Interviewer: A histidine on a strand marks this site on N-acetyltransferase GCN5 from Lactobacillaceae.

The target sequence is: MQITHANITDLAQLMLIEQAGFTTAEAASEEAMLERIKTIPDTFLVSRDKDGNVTGFIMGPVINQRYLTDDLFEHVTENSVAGGFQSVLSLAVSPDYRGQGIAGQLLNELADVAKKAKRKAVTLTCLDRLVAFYDQHGYTDEGISSSNHGGETWHNMVLGI

The starting minibinder, of 81 residues, is: MDQEALQKSKKEFFPAYTDEEFEAQIESLQKNPEILLGWIKLLKRREPELVPEGLAFINLLKEGSPEFAAVIERNLDEVLR

Structure prediction before any mutation:
């Protein structure tokens, strides 16, 4: 399993993974995904099998605040060179490759990218059922997010780096 | 292969890649020409102003890969229709 940056030739495979992991209302549009690949390629990572097929991805803009807000899902801007907080807006693994530790590898690689750029922390929101997963990867539950995306309750999860 | 043209394509389509990552990605794409056929169709739909540069990249990859070139030549006209 290899982890690389995303590029625009990955878009079709990324859309398949996105659509398999989220409802139509939750899944990013092709247009939004293309914007993210082009705008924040430095913090958009993909996992690949030995044949170069995309098996999963992790992506998020660098932000100037510790916690995510809903407006971050509407559009992204270019990342600062250093500092800030590394967000995670999406982490997804192909259904055909689940159970192989790929999500953890993607999280670890993004954390290493963030450490090299001297970000303060990795920050994300997750549903109740995923708190234990992120806790196992060293994230701390810092309370209920102000976000109500999808009508759900979200937890602020933060990894100090 | 024309190194100046390759670096132009890298800057446009693979801006976060090192040269080593880009070389490895080229080799992978040459083994999977259907990815580039789907990609050029996507460019035509989403960013038509980039189609000439996308085609230039595809044409560069034909050099040194007869199998890739054959697949492209069989299918490209239909994809661009």
């Amino acid at each position: 399993m290899q982890i690389t940056h995303a590029n625009i030739t990955d878009l079709a495979q990324l859309m398949l993974i996105e659509q398999a992991g989220f409802t139509t209302a939750e899944a990013a549009s092709e247009e939004a995904m293309l914007e993210r690949i082009k705008t924040i390629p430095d913090t958009f990572l993909v996992s690949r099998d030995k044949d170069g097929n995309v098996t999963g991805f992790i992506m998020g803009p660098v932000i100037n605040q510790r916690y995510l807000t809903d407006d971050l899902f509407e559009h992204v801007t270019e990342n600062s060179v250093a500092g800030g907080f590394q967000s995670v807006l999406s982490l997804a693994v192909s259904p055909d490759y689940r159970g192989q530790g790929i999500a953890g590898q993607l999280l670890n690689e993004l954390a290493d990218v963030a450490k090299k750029a001297k970000r303060k922390a990795v920050t994300l929101t997750c549903l109740d059922r995923l708190v234990a997963f992120y806790d196992q990867h060293g994230y701390t539950d810092e309370g209920i997010s102000s976000s109500n995306h999808g009508g759900e309750t979200w937890h602020n999860m933060v990894l100090g780096i | 292969m024309d190194q100046e043209a390759l670096q132009k394509s890298k800057k446009e389509f693979f801006p976060a890649y090192t040269d080593e990552e880009f070389e490895a990605q080229i080799e992978s794409l040459q083994k999977n020409p259907e990815i580039l056929l789907g990609w050029i169709k996507l460019l035509k739909r989403r960013e038509p102003e980039l189609v000439p540069e996308g085609l230039a990249f595809i044409n560069l990859l034909k050099e040194g890969s007869p199998e890739f070139a054959a697949v492209i030549e069989r299918n490209l006209d239909e994809v661009l229709r």

How are substitutions in the binder judged?

Designer: Each design is compared with the current lead, the best so far. Structures and binding effects alike are computed, not measured.

Interviewer: Binder Tyr17, in a loop, lies against target His5 and Asn7 and hydrogen-bonds to Asn7, Arg48 and the His5 backbone. What does tyrosine 17 to serine do to binding?

Designer: Predicted binding is enhanced, and this becomes the current lead. Serine only grazes target His5, and binder Leu36 leaves target Thr9, but binder Glu21 now meets target Thr4 and hydrogen-bonds to the His5 backbone and side chain. Removing the ring may let the glutamate approach.

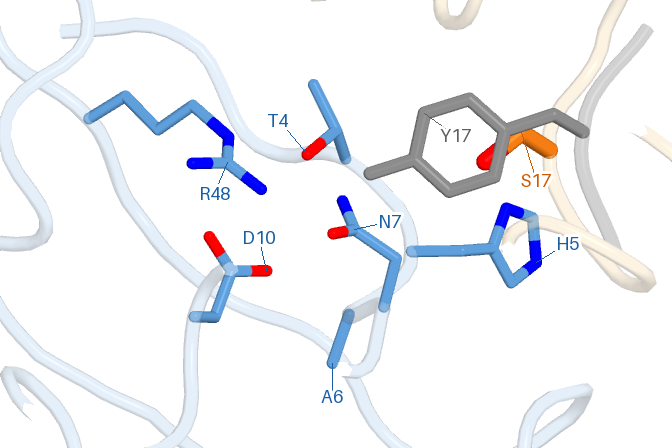
Tyrosine 17 to serine near target His5, Asn7 and Arg48, with the old side chain gray, the new one orange and target residues blue. Dashes in these pictures mark polar contacts in a single prediction; the text follows the consensus of the predictions, so the two can differ.

Interviewer: Binder Leu42, on helix 3, rests on target Leu11. After leucine 42 to threonine, does binding go down?

Designer: Yes, predicted binding drops sharply. Threonine scarcely reaches target Leu11 and Glu30, and is probably too short and polar for this hydrophobic contact.

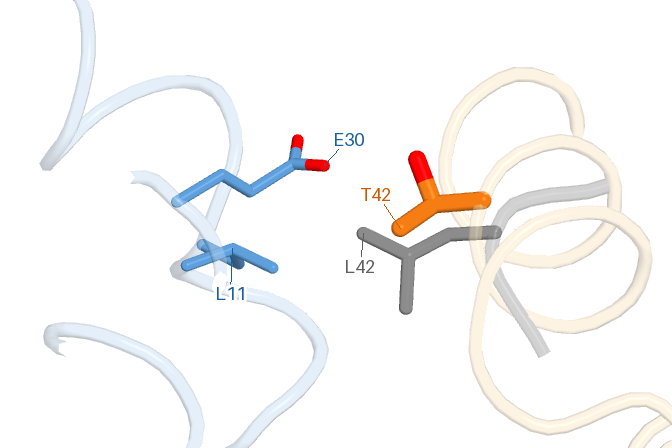
Leucine 42 to threonine beside target Leu11 and Glu30.

Interviewer: Binder Glu21, on helix 2, holds target Thr4 and His5. Is glutamate 21 to tyrosine likely to be harmful?

Designer: Yes, it is expected to be very harmful. No reliable binding arrangement emerges, so new contacts are unknown. Tyrosine presumably cannot reproduce the carboxylate's hydrogen bonds.

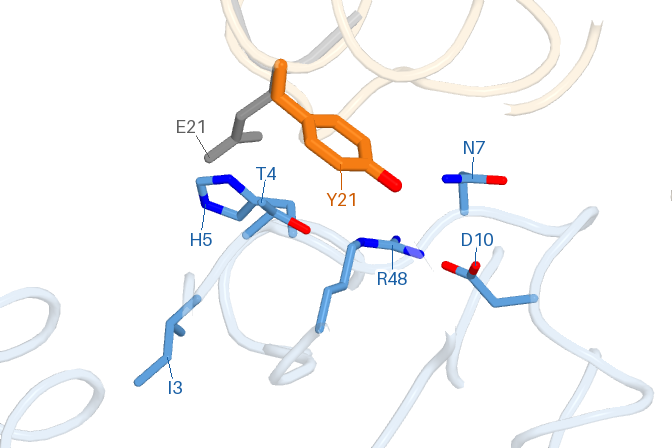
Glutamate 21 to tyrosine, overlaid on the earlier pose near target Thr4 and His5.

Interviewer: Binder Phe13, on helix 1, leans on target Ile8. Is the target held less tightly after phenylalanine 13 to arginine?

Designer: Yes, far less tightly in the prediction, and the binder's placement is uncertain. A charged group probably suits that hydrophobic neighbour poorly.

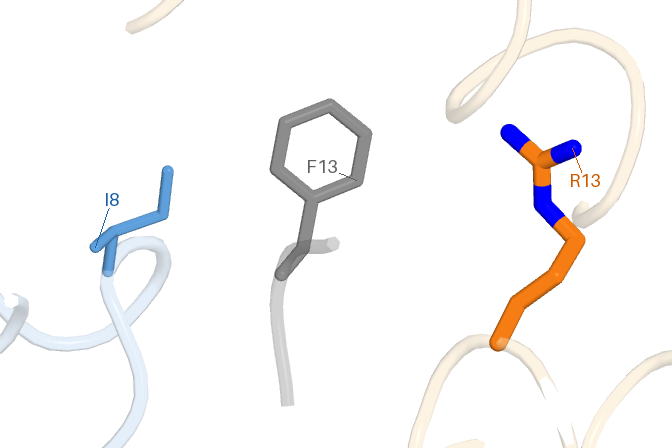
Phenylalanine 13 to arginine, overlaid on the earlier pose near target Ile8.

Interviewer: Alongside that Phe13 contact, binder Arg45 on helix 3 forms a salt bridge with target Glu30. What follows from phenylalanine 13 to aspartate with arginine 45 to lysine?

Designer: Greatly reduced predicted binding, with no dependable pose. Lysine keeps the charge, so losing the ring is the likelier cause, but neither substitution is isolated.

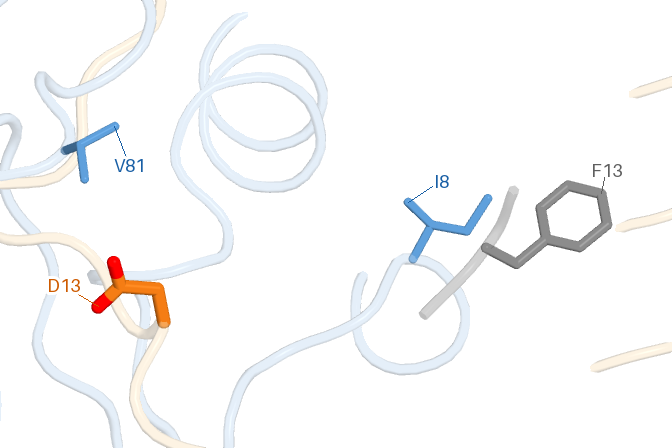
Phenylalanine 13 to aspartate, overlaid on the earlier pose near target Ile8 and Val81.

Interviewer: Binder Ser17 brushes target His5, where binder Glu21 hydrogen-bonds. Does binding fall with serine 17 to leucine and glutamate 21 to threonine?

Designer: Yes, modelled binding falls steeply, leaving no convincing complex. Leucine may restore crowding, while threonine may be too short to reach the strand.

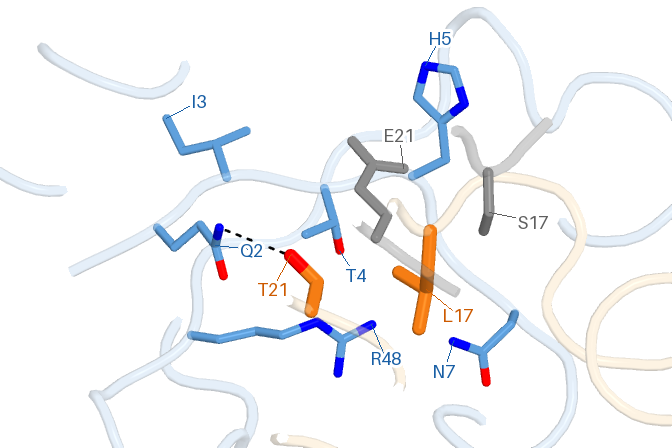
Serine 17 to leucine and glutamate 21 to threonine near target Thr4, His5 and Asn7.

Interviewer: Would leucine 42 to glutamate, at the contact with target Leu11, hurt binding?

Designer: Yes, the predicted harm is large, and the binder has no clear placement. Together with the threonine result, this suggests the position needs a nonpolar side chain. Target Glu30 may also repel the added charge.

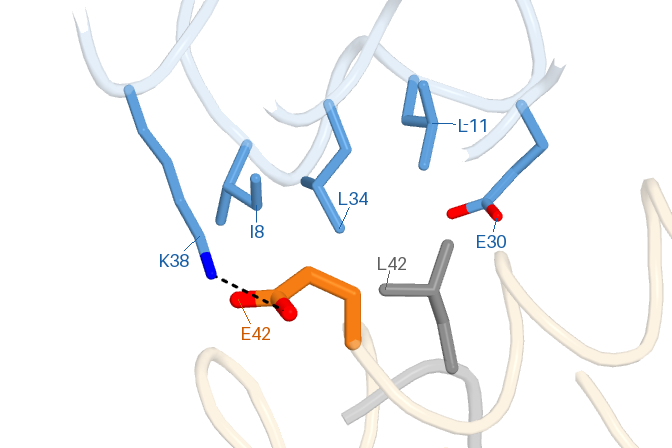
Leucine 42 to glutamate near target Leu11, Glu30 and Leu34.

Interviewer: Binder Arg46, on helix 3, forms salt bridges with target Glu30 and Glu31 and lies against Glu31 and Leu34. Does arginine 46 to histidine loosen the grip?

Designer: Yes, the computed grip is looser. Histidine touches all three residues and hydrogen-bonds to target Glu30, but the salt bridges are gone. Its small ring may offer too little in exchange.

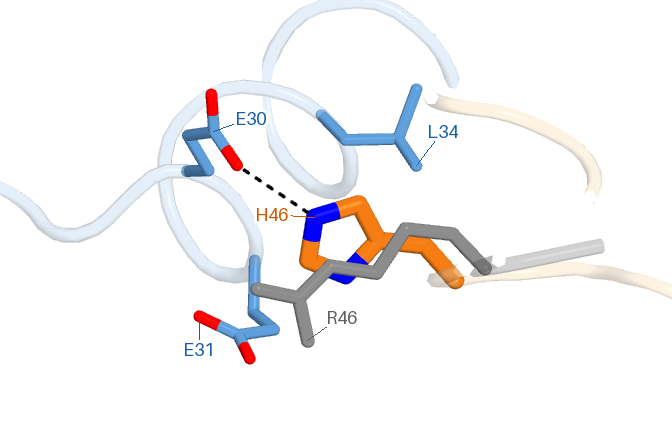
Arginine 46 to histidine beside target Glu30, Glu31 and Leu34.

Interviewer: Binder Gln25, on helix 2, hydrogen-bonds to target Asn7, while binder Phe13 covers target Ile8. What is the effect of phenylalanine 13 to valine with glutamine 25 to aspartate?

Designer: Much weaker predicted binding, with no trustworthy pose. Valine may leave a gap, and aspartate may fall short of target Asn7 or be repelled by Asp10. Either could be responsible.

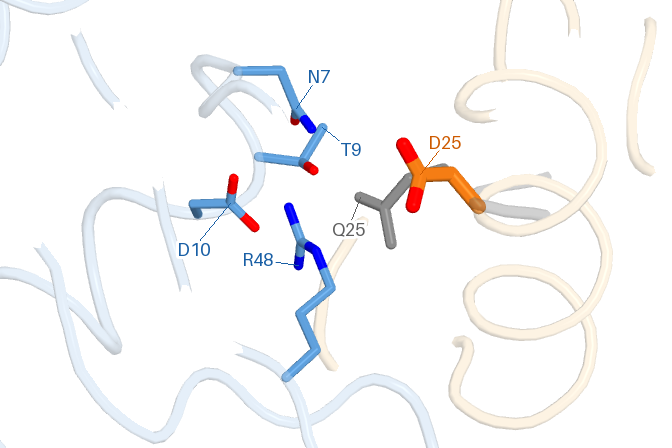
Glutamine 25 to aspartate, overlaid on the earlier pose near target Asn7, Asp10 and Arg48.

Interviewer: Binder Leu29, on helix 2, sits against target Thr9, and binder Glu21 bonds to target His5. Does binding decline after glutamate 21 to glutamine with leucine 29 to alanine?

Designer: Yes, it is predicted to decline heavily, and the docking is uncertain. Altered hydrogen bonding and lost nonpolar contact could both contribute.

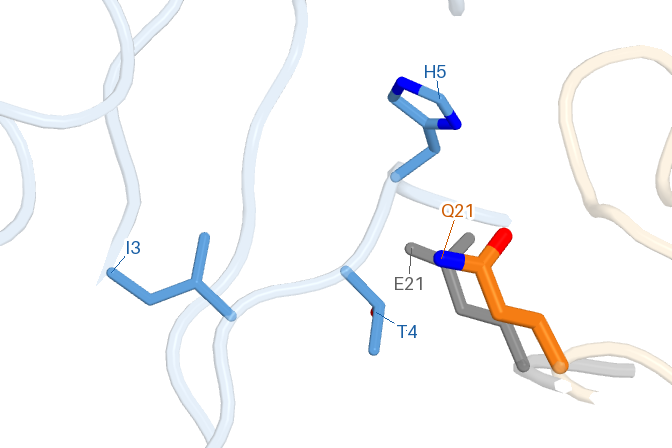
Glutamate 21 to glutamine near target Ile3, Thr4 and His5.

Interviewer: Binder Ala16, in the loop, touches target His5 and Pro41, with a backbone hydrogen bond to His5. Binder Trp39, on helix 3, covers target Ile8 and Thr9. Is alanine 16 to tyrosine with tryptophan 39 to isoleucine likely to be damaging?

Designer: Yes, very damaging by the prediction. Isoleucine keeps the same partners, tyrosine adds target Asp42, and binder Phe14 gains target Thr9. However, binder positions 16 and 21 lose their hydrogen bonds to target His5, and binder Pro15 leaves target Pro41. The tyrosine may displace the loop, though the isoleucine could also matter.

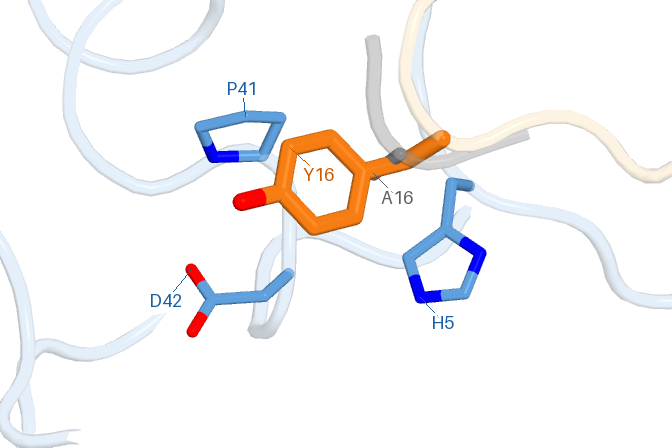
Alanine 16 to tyrosine beside target His5, Pro41 and Asp42.

Interviewer: Phenylalanine 13 to arginine with glutamate 21 to valine alters the contacts with target Ile8, Thr4 and His5. Is binding less tight?

Designer: Yes, far less tight as modelled, with no credible arrangement. That arginine already fares badly alone, and valine's side chain cannot hydrogen-bond.

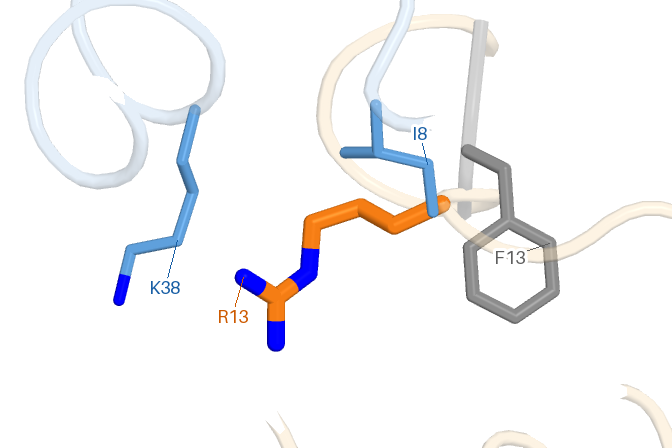
Phenylalanine 13 to arginine near target Ile8 and Lys38.

Interviewer: How would you sum up glutamate 21 to glutamine alone, at the contact with target Thr4 and His5?

Designer: Severely reduced predicted binding, and no reliable pose. Glutamine is about the same size, but it is neutral and replaces an acceptor oxygen with a donor group. The carboxylate itself therefore seems important.

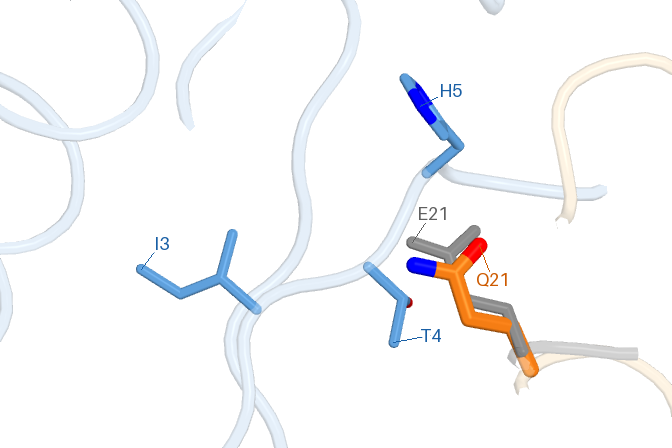
Glutamate 21 to glutamine beside target Thr4 and His5.

Interviewer: Does binding go down with glutamine 25 to phenylalanine, at the hydrogen bond to target Asn7?

Designer: Yes, computed binding goes far down, and the placement is unresolved. The ring cannot supply that bond and may crowd a polar patch.

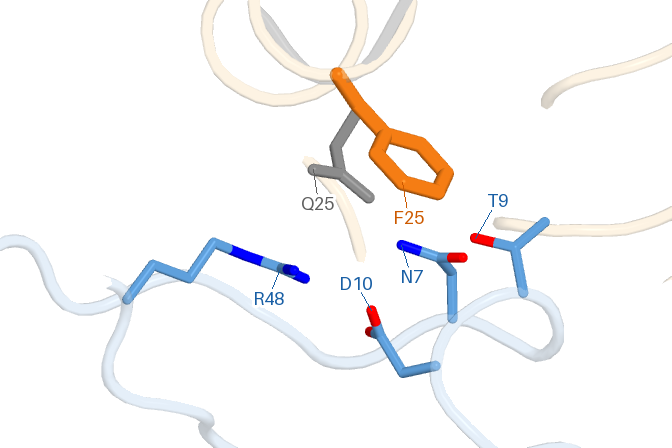
Glutamine 25 to phenylalanine, overlaid on the earlier pose near target Asn7, Asp10 and Arg48.

Interviewer: Binder Trp39 rests on target Ile8 and Thr9, and binder Arg46 engages target Glu30, Glu31 and Leu34. Is tryptophan 39 to phenylalanine with arginine 46 to tyrosine likely to be harmful?

Designer: No, it is predicted to be beneficial, and both join Ser17 in the current lead. Phenylalanine keeps tryptophan's partners, while tyrosine lies against arginine's and hydrogen-bonds to target Glu30. Binder Phe13 trades its packing on target Ile8 for a hydrogen bond between their backbones, and binder Phe14 gains target Thr9. A better fit may outweigh the lost salt bridges, but neither substitution can take the credit alone.

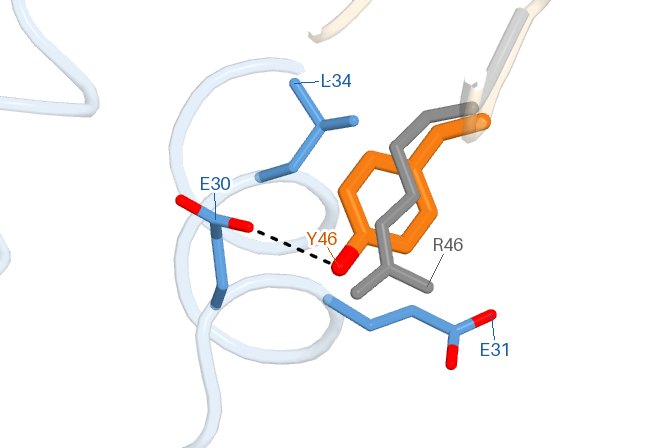
Arginine 46 to tyrosine beside target Glu30, Glu31 and Leu34.

Interviewer: Binder Phe13 now has that backbone bond, and its loop neighbour Phe14 touches target Asn7 and Thr9. Is the target bound less tightly after phenylalanine 13 to glutamine with phenylalanine 14 to asparagine?

Designer: Yes, much less tightly in the prediction, with no dependable complex. Glutamine could make the same backbone bond in principle, so the rings may matter for packing or for shaping this segment.

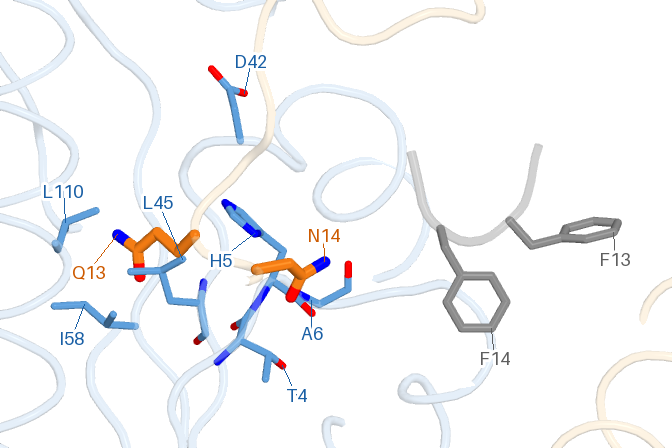
Phenylalanine 13 to glutamine and phenylalanine 14 to asparagine, overlaid on the earlier pose with target His5, Ala6 and Asp42.

Interviewer: Binder Ser17 skims target His5 and Asn7, and binder Leu29 meets target Thr9. What is the consequence of serine 17 to lysine with leucine 29 to glutamine?

Designer: Strongly reduced predicted binding, without a settled pose. Lysine may crowd the strand, and glutamine may weaken a nonpolar contact, but their effects cannot be separated.

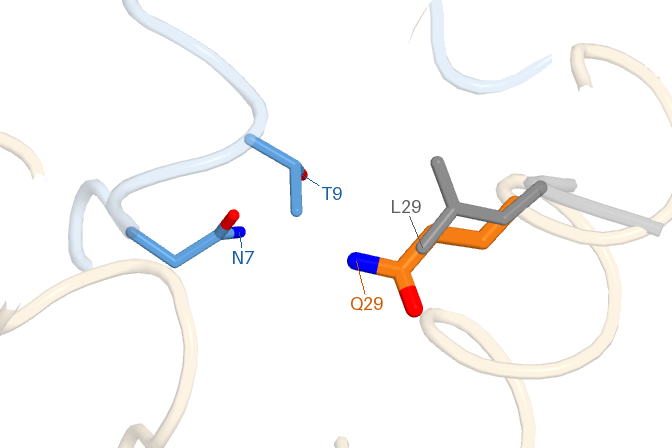
Leucine 29 to glutamine, overlaid on the earlier pose near target Asn7 and Thr9.

Interviewer: Which design comes out best overall?

Designer: The one combining tyrosine 17 to serine, tryptophan 39 to phenylalanine and arginine 46 to tyrosine. Its predicted binding is far better than the starting design's, and its interface is modelled with confidence.

Its sequence is: MDQEALQKSKKEFFPASTDEEFEAQIESLQKNPEILLGFIKLLKRYEPELVPEGLAFINLLKEGSPEFAAVIERNLDEVLR

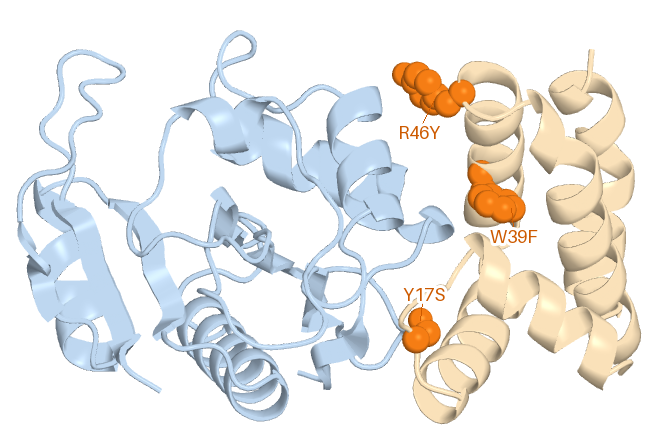
The final complex, with the target pale blue, the binder pale orange and side chains that differ from the start as orange spheres.

Interviewer: What does this target want from a binder?

Designer: Around the target's strands, the predictions favor precise polar contacts: binder Glu21 bonding to target His5, and binder Gln25 to target Asn7 and Arg48. A small residue at binder position 17, and perhaps at 16, seems to leave room for them.

They also favor nonpolar cover, with binder Phe14, Leu29 and Phe39 around target Thr9, Phe13 beside target Ile8, and Leu42 on target Leu11. The evidence for positions 14, 16, 29 and 39 comes only from paired substitutions. Along the target helix, the favored design has Tyr46, introduced with Phe39, across target Glu30, Glu31 and Leu34. It is flanked by salt bridges from binder Arg45 to target Glu30 and binder Glu47 to target Lys38.

In the binder, the predictions argue against polar residues at 42, charge at 13, a bulky ring at 25, and replacing Glu21, even with something as similar as glutamine.